Designing a minibinder against a putative nickel-responsive regulator

A β-sheet face offers a binder an awkward mix of chemistry. On the putative nickel-responsive regulator from Trichlorobacter lovleyi, the site sets valines and leucines among threonines, serine and histidines. A binder must shield the greasy groups from water without leaving polar ones buried and unpaired.

The target sequence, possibly one domain of the protein: MGDITRFGISIDSDLLDSFDRLITRKGYQNRSEAIRDLIRATIVEEKMDAGHEEMVGTVTMVYNHHVRDLADKLTEHQHQHHHQVISALHVHLDAHNCLEVLVLKGSSAEIKQIADELLGVKGVKHGKLFLTSATPEHH

The starting 85-residue minibinder: GLKDRIKNTVKEVVEDIAKIFGGEEQKEKVFNKEVEVYNEKTGKEYEVSFKELIEMAENGEIESFEEFLDILFQLISKVLLELLQ

A model of the two together, with the target as the first chain:
């Protein structure tokens, strides 16, 4: 745990109530978790707006390949976004579970949408999105 | 056992990544590529490669397949993202 700063804010009650309902729908456990994510996302968006850069990211997931229709659903979602999927890894972890990693290229919004759709499929476990800039070394 | 599962998984992952970035000749580069990962048990960051992950497994430093997956996900993602740049 690094240094932690505490601060307070004045905020309209109706706005805060709306925020609380929203973050509950999104699965956050508390305001601090949600606010930290918002702060991080805003900083990333500021950098992206300044450069209008394409992002590269990975979506990692584990799923049971014996679950009926799950592999088909994941394939259908990937096909719907084939322009953004530039590479994929598929690894058998054991007799029941597969690890899949998709390498995605696109705007931050496009990549986040694809990740949300894939990781929201029932039966997908251990889902995670990693993002970085797609701008290569300058040459 | 656990060691064998880890080693087989890492081998398959390294082969798949190498195929994306040039095939068999890239396997050693992928295998030895160090990236920074976050250890959830200690709360600290450390550098690791696929090679070092296998060494950790051989030395008994990885106690469960779930612990392995936590490290592996970060390692795969960061190696892929760095090689794409």
């Amino acid at each position: 745990m690094g240094d932690i700063t505490r601060f307070g804010i004045s905020i309209d009650s109706d706005l805060l109530d709306s925020f609380d309902r929203l973050i509950t729908r999104k699965g956050y456990q508390n305001r601090s978790e949600a606010i930290r994510d918002l702060i991080r996302a805003t900083i990333v968006e500021e950098k992206m707006d300044a450069g209008h850069e394409e992002m590269v990211g990975t979506v990692t997931m584990v799923y049971n390949h014996h679950v009926r229709d799950l592999a088909d659903k994941l394939t259908e979602h990937q096909h719907q976004h084939h322009h953004q999927v530039i590479s994929a890894l598929h690894v058998h972890l054991d007799a029941h579970n597969c690890l899949e990693v998709l390498v995605l290229k696109g705007s931050s919004a496009e990549i986040k949408q694809i990740a949300d759709e894939l990781l929201g499929v029932k039966g997908v476990k251990h889902g995670k999105l990693f993002l970085t800039s797609a701008t290569p070394e300058h040459h | 056992g656990l060691k064998d599962r880890i080693k087989n998984t890492v081998k398959e992952v390294v082969e798949d990544i190498a195929k994306i970035f040039g095939g068999e000749e890239q396997k050693e580069k992928v295998f030895n590529k160090e990236v920074e990962v976050y250890n959830e048990k200690t709360g600290k960051e450390y550098e690791v490669s696929f090679k070092e992950l296998i060494e950790m497994a051989e030395n008994g430093e990885i106690e469960s397949f779930e612990e392995f997956l936590d490290i592996l996900f970060q390692l795969i993602s960061k190696v892929l993202l760095e090689l794409l740049q």

All structures and binding outcomes here are computational estimates, and none has been measured. The binder meets the target through helices 1 and 4. Mutations always refer to the binder, and each mutant is made from, and compared with, the best design so far.

1. V13L is predicted to leave binding about the same. Val13 in helix 1 rests against target Val91, and the longer leucine also reaches target Leu99. Binder Ile17, however, loses target Leu89, so the gain and loss may cancel. Val13 stays.

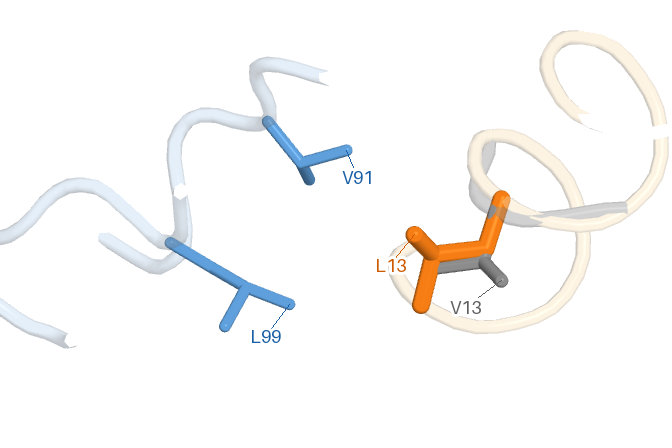
V13L near target Val91 and Leu99, with the old side chain gray, the new one orange and target residues blue. Dashes in these pictures mark polar contacts in a single prediction; some don't hold up in repeat predictions, and the text doesn't count them.

2. E12V makes no real difference to predicted binding. Valine lies against target Val91 just as glutamate did, and binder Leu69 gains target His126. The Val91 contact probably needs only the carbon part of a side chain. Glu12 is retained.

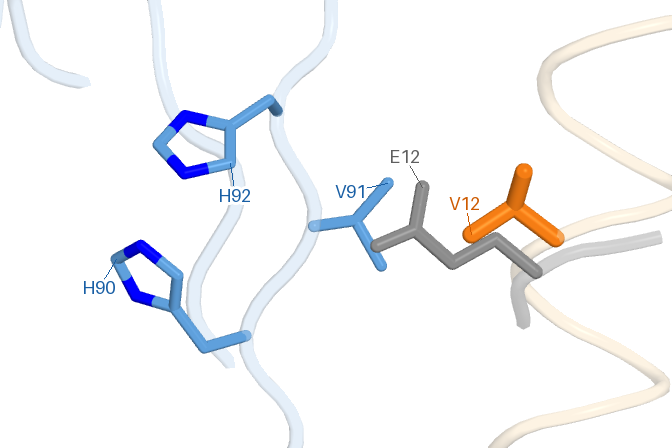
E12V with target His90, Val91 and His92.

3. Together, E66D, S77N and L80K are predicted to diminish binding sharply. In the starting helix 4, Glu66 hydrogen-bonds to target His126, Ser77 to target Thr58, and Leu80 covers target Leu89 and Val103. The mutant cannot be placed reliably, so its contacts are unknown. Burying lysine's charge on a hydrophobic patch is a plausible cost, though untested alone. The set is discarded.

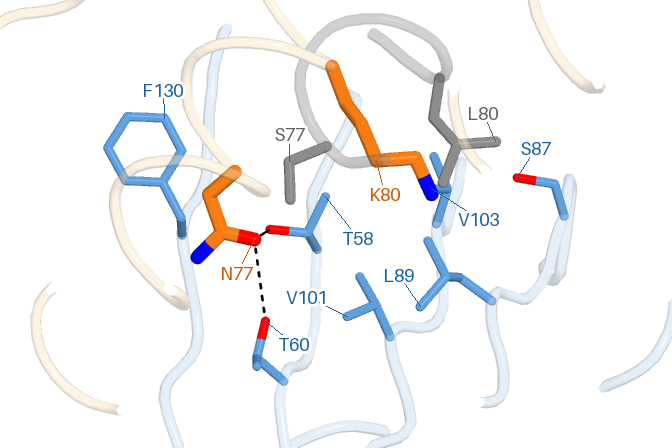
S77N and L80K with target Thr58, Leu89, Val103 and Phe130.

4. L81R with Q85I is predicted to diminish binding. Leu81 in helix 4 spans target Val56, Gly57, Thr58 and Thr132. Arginine hydrogen-bonds to Thr132 and reaches target Glu137 but leaves the rest of that patch, while loop position 85 only grazes the target with either residue. The new hydrogen bond seems poor payment for the lost cover. Neither mutation is kept.

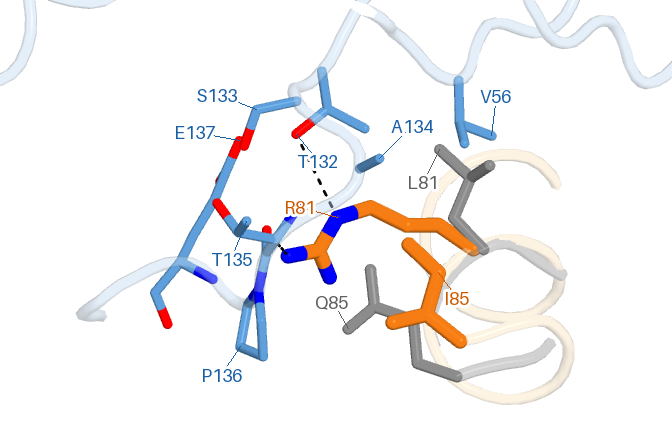
L81R and Q85I with target Val56, Thr132, Ser133 and Glu137.

5. The combination E66A, L80A and L81M is predicted to diminish binding greatly, and it gives no trustworthy model of the complex. Ala66 cannot make the side-chain hydrogen bond to target His126, Ala80 is probably too short to cover target Leu89 and Val103, and Met81 is more flexible than leucine. Their separate effects are unknown, and all are dropped.

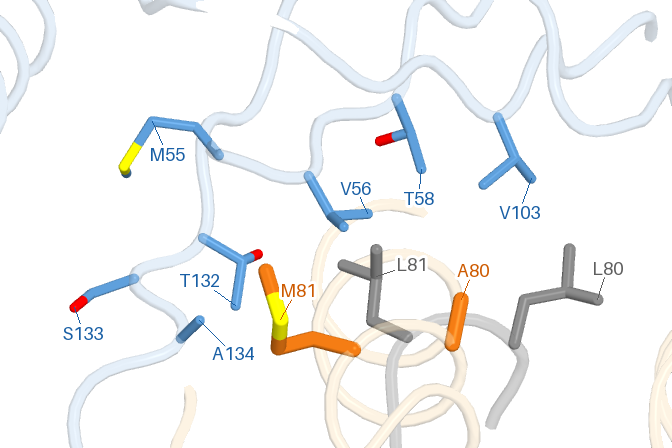
L81M and L80A with target Val56, Thr58, Val103 and Thr132.

6. L72Y, L80A and L81D are also predicted to diminish binding severely, with no dependable placement. Leu72 in helix 4 had only brushed target Leu99. Shrinking position 80 while putting a carboxylate at 81 probably strips the helix of much of its nonpolar grip, although the bulky tyrosine could contribute. The starting design stands.

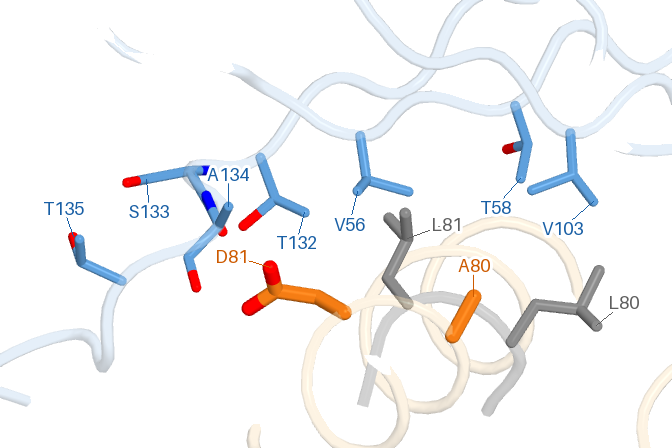
L81D and L80A with target Val56, Thr58, Val103 and Thr132.

7. Pairing L80N with Q85Y is predicted to diminish binding, and the binder's position is again uncertain. Gln85 had been marginal, at the edge of target Thr132 and Ser133. Suspicion therefore falls more on Asn80, whose amide would find no hydrogen-bond partner in the side chains of target Leu89 and Val103. The pair is set aside.

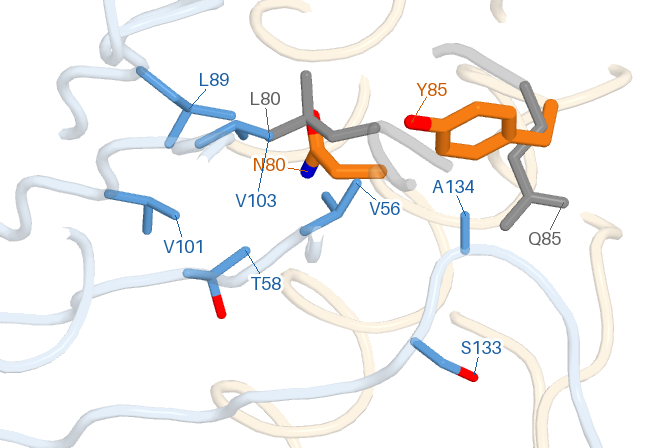
Q85Y and L80N with target Leu89, Val103, Ser133 and Ala134.

8. E12D and L80H are jointly predicted to diminish binding. Asp12 still meets target Val91. His80 keeps target Val103 and hydrogen-bonds to target Ser87, but gives up Leu89, and binder Leu81 loses target Gly57. A polar ring appears to suit this spot less well than an aliphatic chain, even when it finds a partner. Neither is adopted.

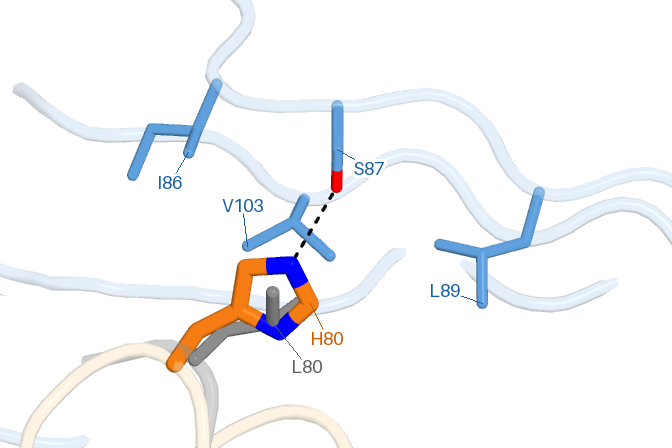
L80H with target Ser87, Leu89 and Val103.

9. D16F, I17V and S77Q are predicted to diminish binding. Asp16 touched only target Leu89, whereas Phe16 spreads over Ser87 to Leu89, Val101 and Val103. Gln77 keeps the hydrogen bond to target Thr58 and adds one to the Phe130 backbone. But the binder moves: Val17 leaves target Leu89, Val13 leaves Val91, and Leu81 leaves Val56 and Gly57. The larger side chains may gain contacts by displacing their neighbors. None is kept.

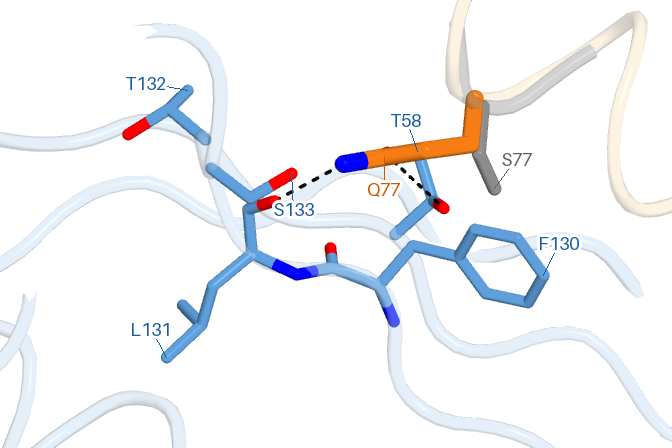
S77Q with target Thr58 and Phe130.

10. S77T plus L81Q is predicted to diminish binding. Thr77 reproduces serine's contacts. Gln81 hydrogen-bonds to the backbone of target Thr132 and retains Val56, but releases Gly57 and Thr58, while binder Glu66 and Phe73 both lose target His126. As with arginine, a polar group at 81 seems a poor exchange for hydrophobic cover. Both mutations are discarded.

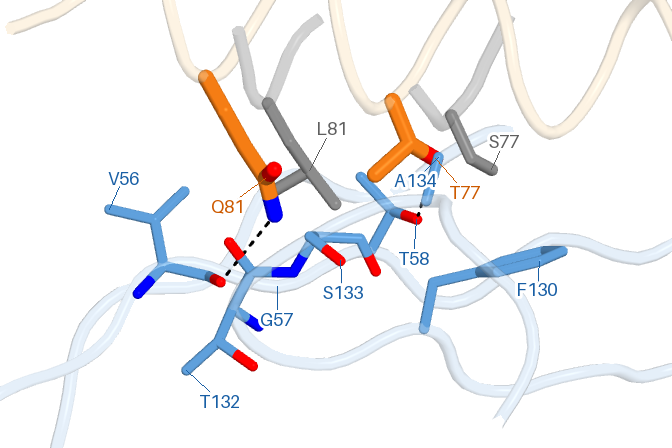
L81Q and S77T with target Val56, Gly57, Thr58 and Thr132.

11. D16E is predicted to boost binding. Aspartate in helix 1 touched target Leu89, and glutamate reaches Val91 as well, though binder Ile17 loses Leu89. The extra methylene may add nonpolar contact while letting the charge stay in water. This becomes the best design so far.

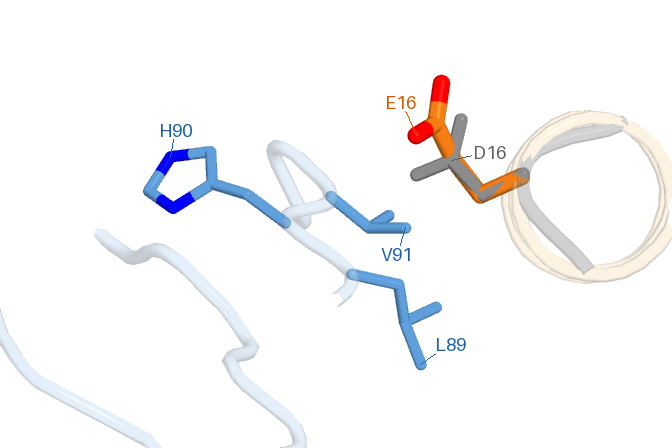
D16E with target Leu89, His90 and Val91.

12. T9I and L81F, added to that design, are predicted to boost binding. Thr9 in helix 1 only skimmed target Leu93, and isoleucine settles against it. Leu81 in this background covers target Val56, Gly57 and Thr58, and phenylalanine extends that to Phe130, Leu131 and Thr132. Binder Glu12 gains a hydrogen bond to target His92 and Phe73 gains Phe130, while Leu84 loses Val103. Both mutations plausibly bury more nonpolar surface, and both are carried forward.

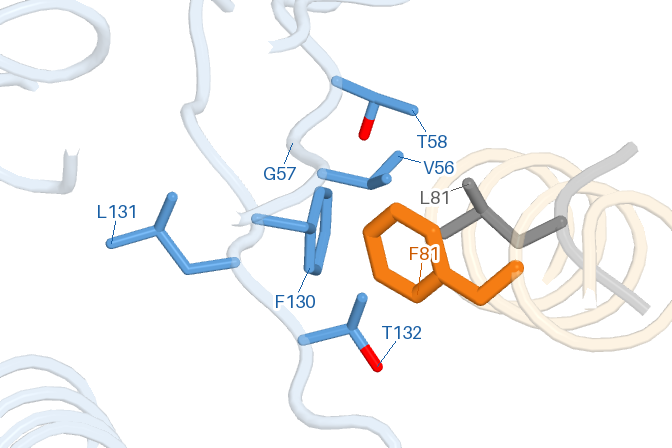
L81F with target Val56, Gly57, Thr58, Phe130, Leu131 and Thr132.

13. E15K, I20M and L80I are together predicted to boost binding. Position 15 makes no lasting target contact as either residue. Met20 keeps isoleucine's contacts with target Ser87 and Leu89 and adds Val103. Leu80 had become only loosely engaged, and Ile80 sits properly against Val103. Better enclosure of that valine may outweigh the loss of binder Glu12's hydrogen bonds to target His92, though no single mutation can be credited. All three join the best design so far.

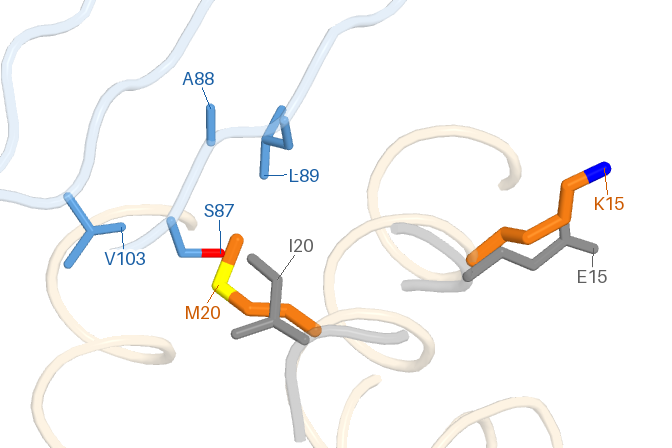
I20M and E15K with target Ser87, Leu89 and Val103.

14. With S77A, predicted binding is essentially unchanged. Alanine keeps target Phe130 but loses Thr58, hydrogen bond included. Meanwhile, binder Ile80 picks up Thr58 and Phe73 picks up target Val62. The hydrogen bond seems dispensable, perhaps because nearby packing compensates. Ser77 remains.

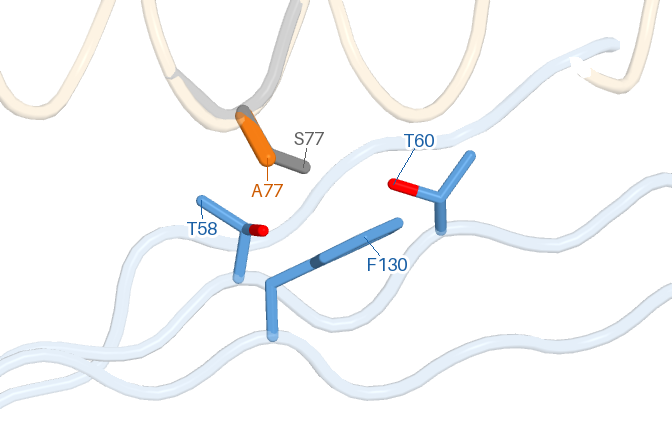
S77A with target Thr58, Thr60 and Phe130.

15. R5E, F73L and I76A are predicted to diminish binding steeply. Arg5 in helix 1 formed a salt bridge with target Asp94, where glutamate now brings a like charge. In helix 4, Leu73 keeps target Thr60 and His126 but lacks phenylalanine's reach to Leu99 and Phe130, and Ala76 no longer meets Val101. The binder shifts, and Phe81 loses target Gly57 and Thr58. Repulsion and lost packing could both contribute, and the set is rejected.

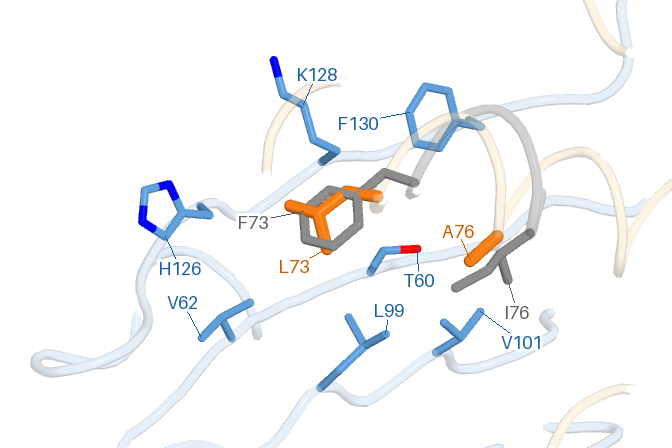
F73L and I76A with target Thr60, Leu99, Val101, His126 and Phe130.

16. E16L with F73N is predicted to diminish binding greatly. Leu16 touches target Leu89, as glutamate does in this background. Asn73 hydrogen-bonds to target Thr58 and Thr60 but abandons Leu99, His126 and Phe130. The binder again moves, pulling Phe81 off target Gly57, Thr58 and Phe130. Both replacements of Phe73 accompany such a shift, suggesting that its ring seats helix 4, though neither was tried alone. The pair is dropped.

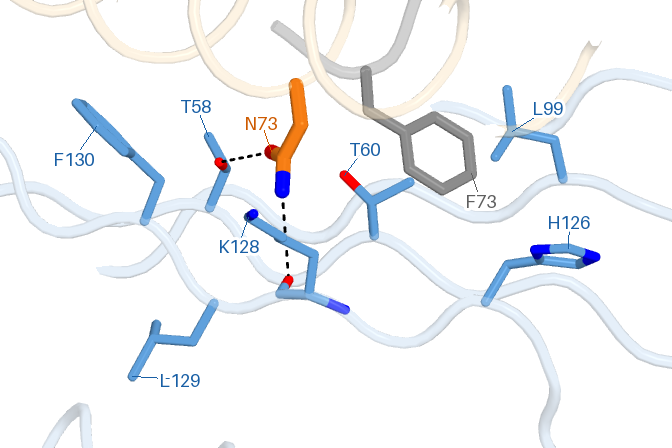
F73N with target Thr58, Thr60, Leu99, His126 and Phe130.

17. I9V, F81W and L84V are predicted to diminish binding. Val9 still meets target Leu93, and Val84 loses leucine's faint contact with target Val56 and Val103. Trp81 keeps target Val56 and Thr132 and reaches Ala134, but leaves Gly57, Thr58, Phe130 and Leu131. The indole may be too large to lie where the phenyl ring does. These mutations are not retained.

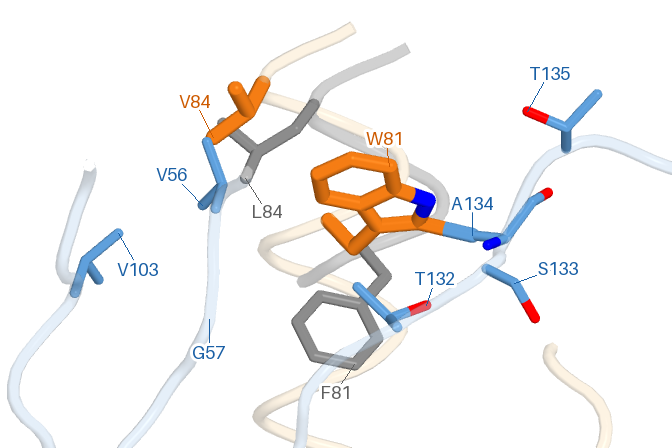
F81W and L84V with target Val56, Gly57, Val103, Thr132 and Ala134.

The best design overall is mutant 13, carrying T9I, E15K, D16E, I20M, L80I and L81F. It is predicted to bind far better than the start, with a confidently modelled interface.

Its sequence: GLKDRIKNIVKEVVKEIAKMFGGEEQKEKVFNKEVEVYNEKTGKEYEVSFKELIEMAENGEIESFEEFLDILFQLISKVIFELLQ

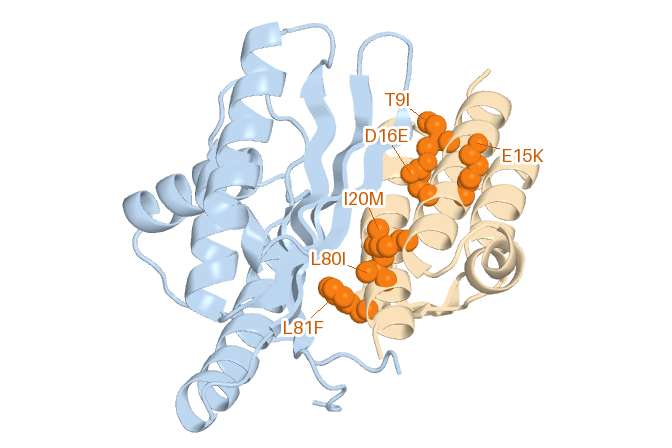
The final complex, with the target pale blue, the binder pale orange and side chains that differ from the start as orange spheres.

The predictions favor a well-fitted hydrophobic face on helix 4. Phenylalanine suits binder position 73, over target Thr60, Leu99, His126 and Phe130, and position 81, over target Val56 to Thr58 and Phe130 to Thr132. Branched aliphatic chains suit 76 and 80, against target Val101 and Val103. Position 77 appears to suit a small residue, either serine or alanine.

On helix 1, the predictions favor isoleucine at 9 against target Leu93, valine or leucine at 13 against Val91, glutamate at 16 against Leu89, and methionine at 20 reaching Val103. Position 12 tolerates glutamate or valine. The modelled interface also includes binder Arg5's salt bridge to target Asp94 and hydrogen bonds from binder Glu66, Tyr38 and Glu40 to target His126, Arg36 and Asn30, respectively, none tested in isolation.

The predictions argue against polar or charged residues at 80 and 81, smaller residues at 73, alanine at 76 or 80, tryptophan at 81, and a negative charge facing target Asp94. These warnings come from combined mutations and so are inferences, but they share a theme: on this sheet, a new hydrogen bond does not appear to repay lost hydrophobic cover.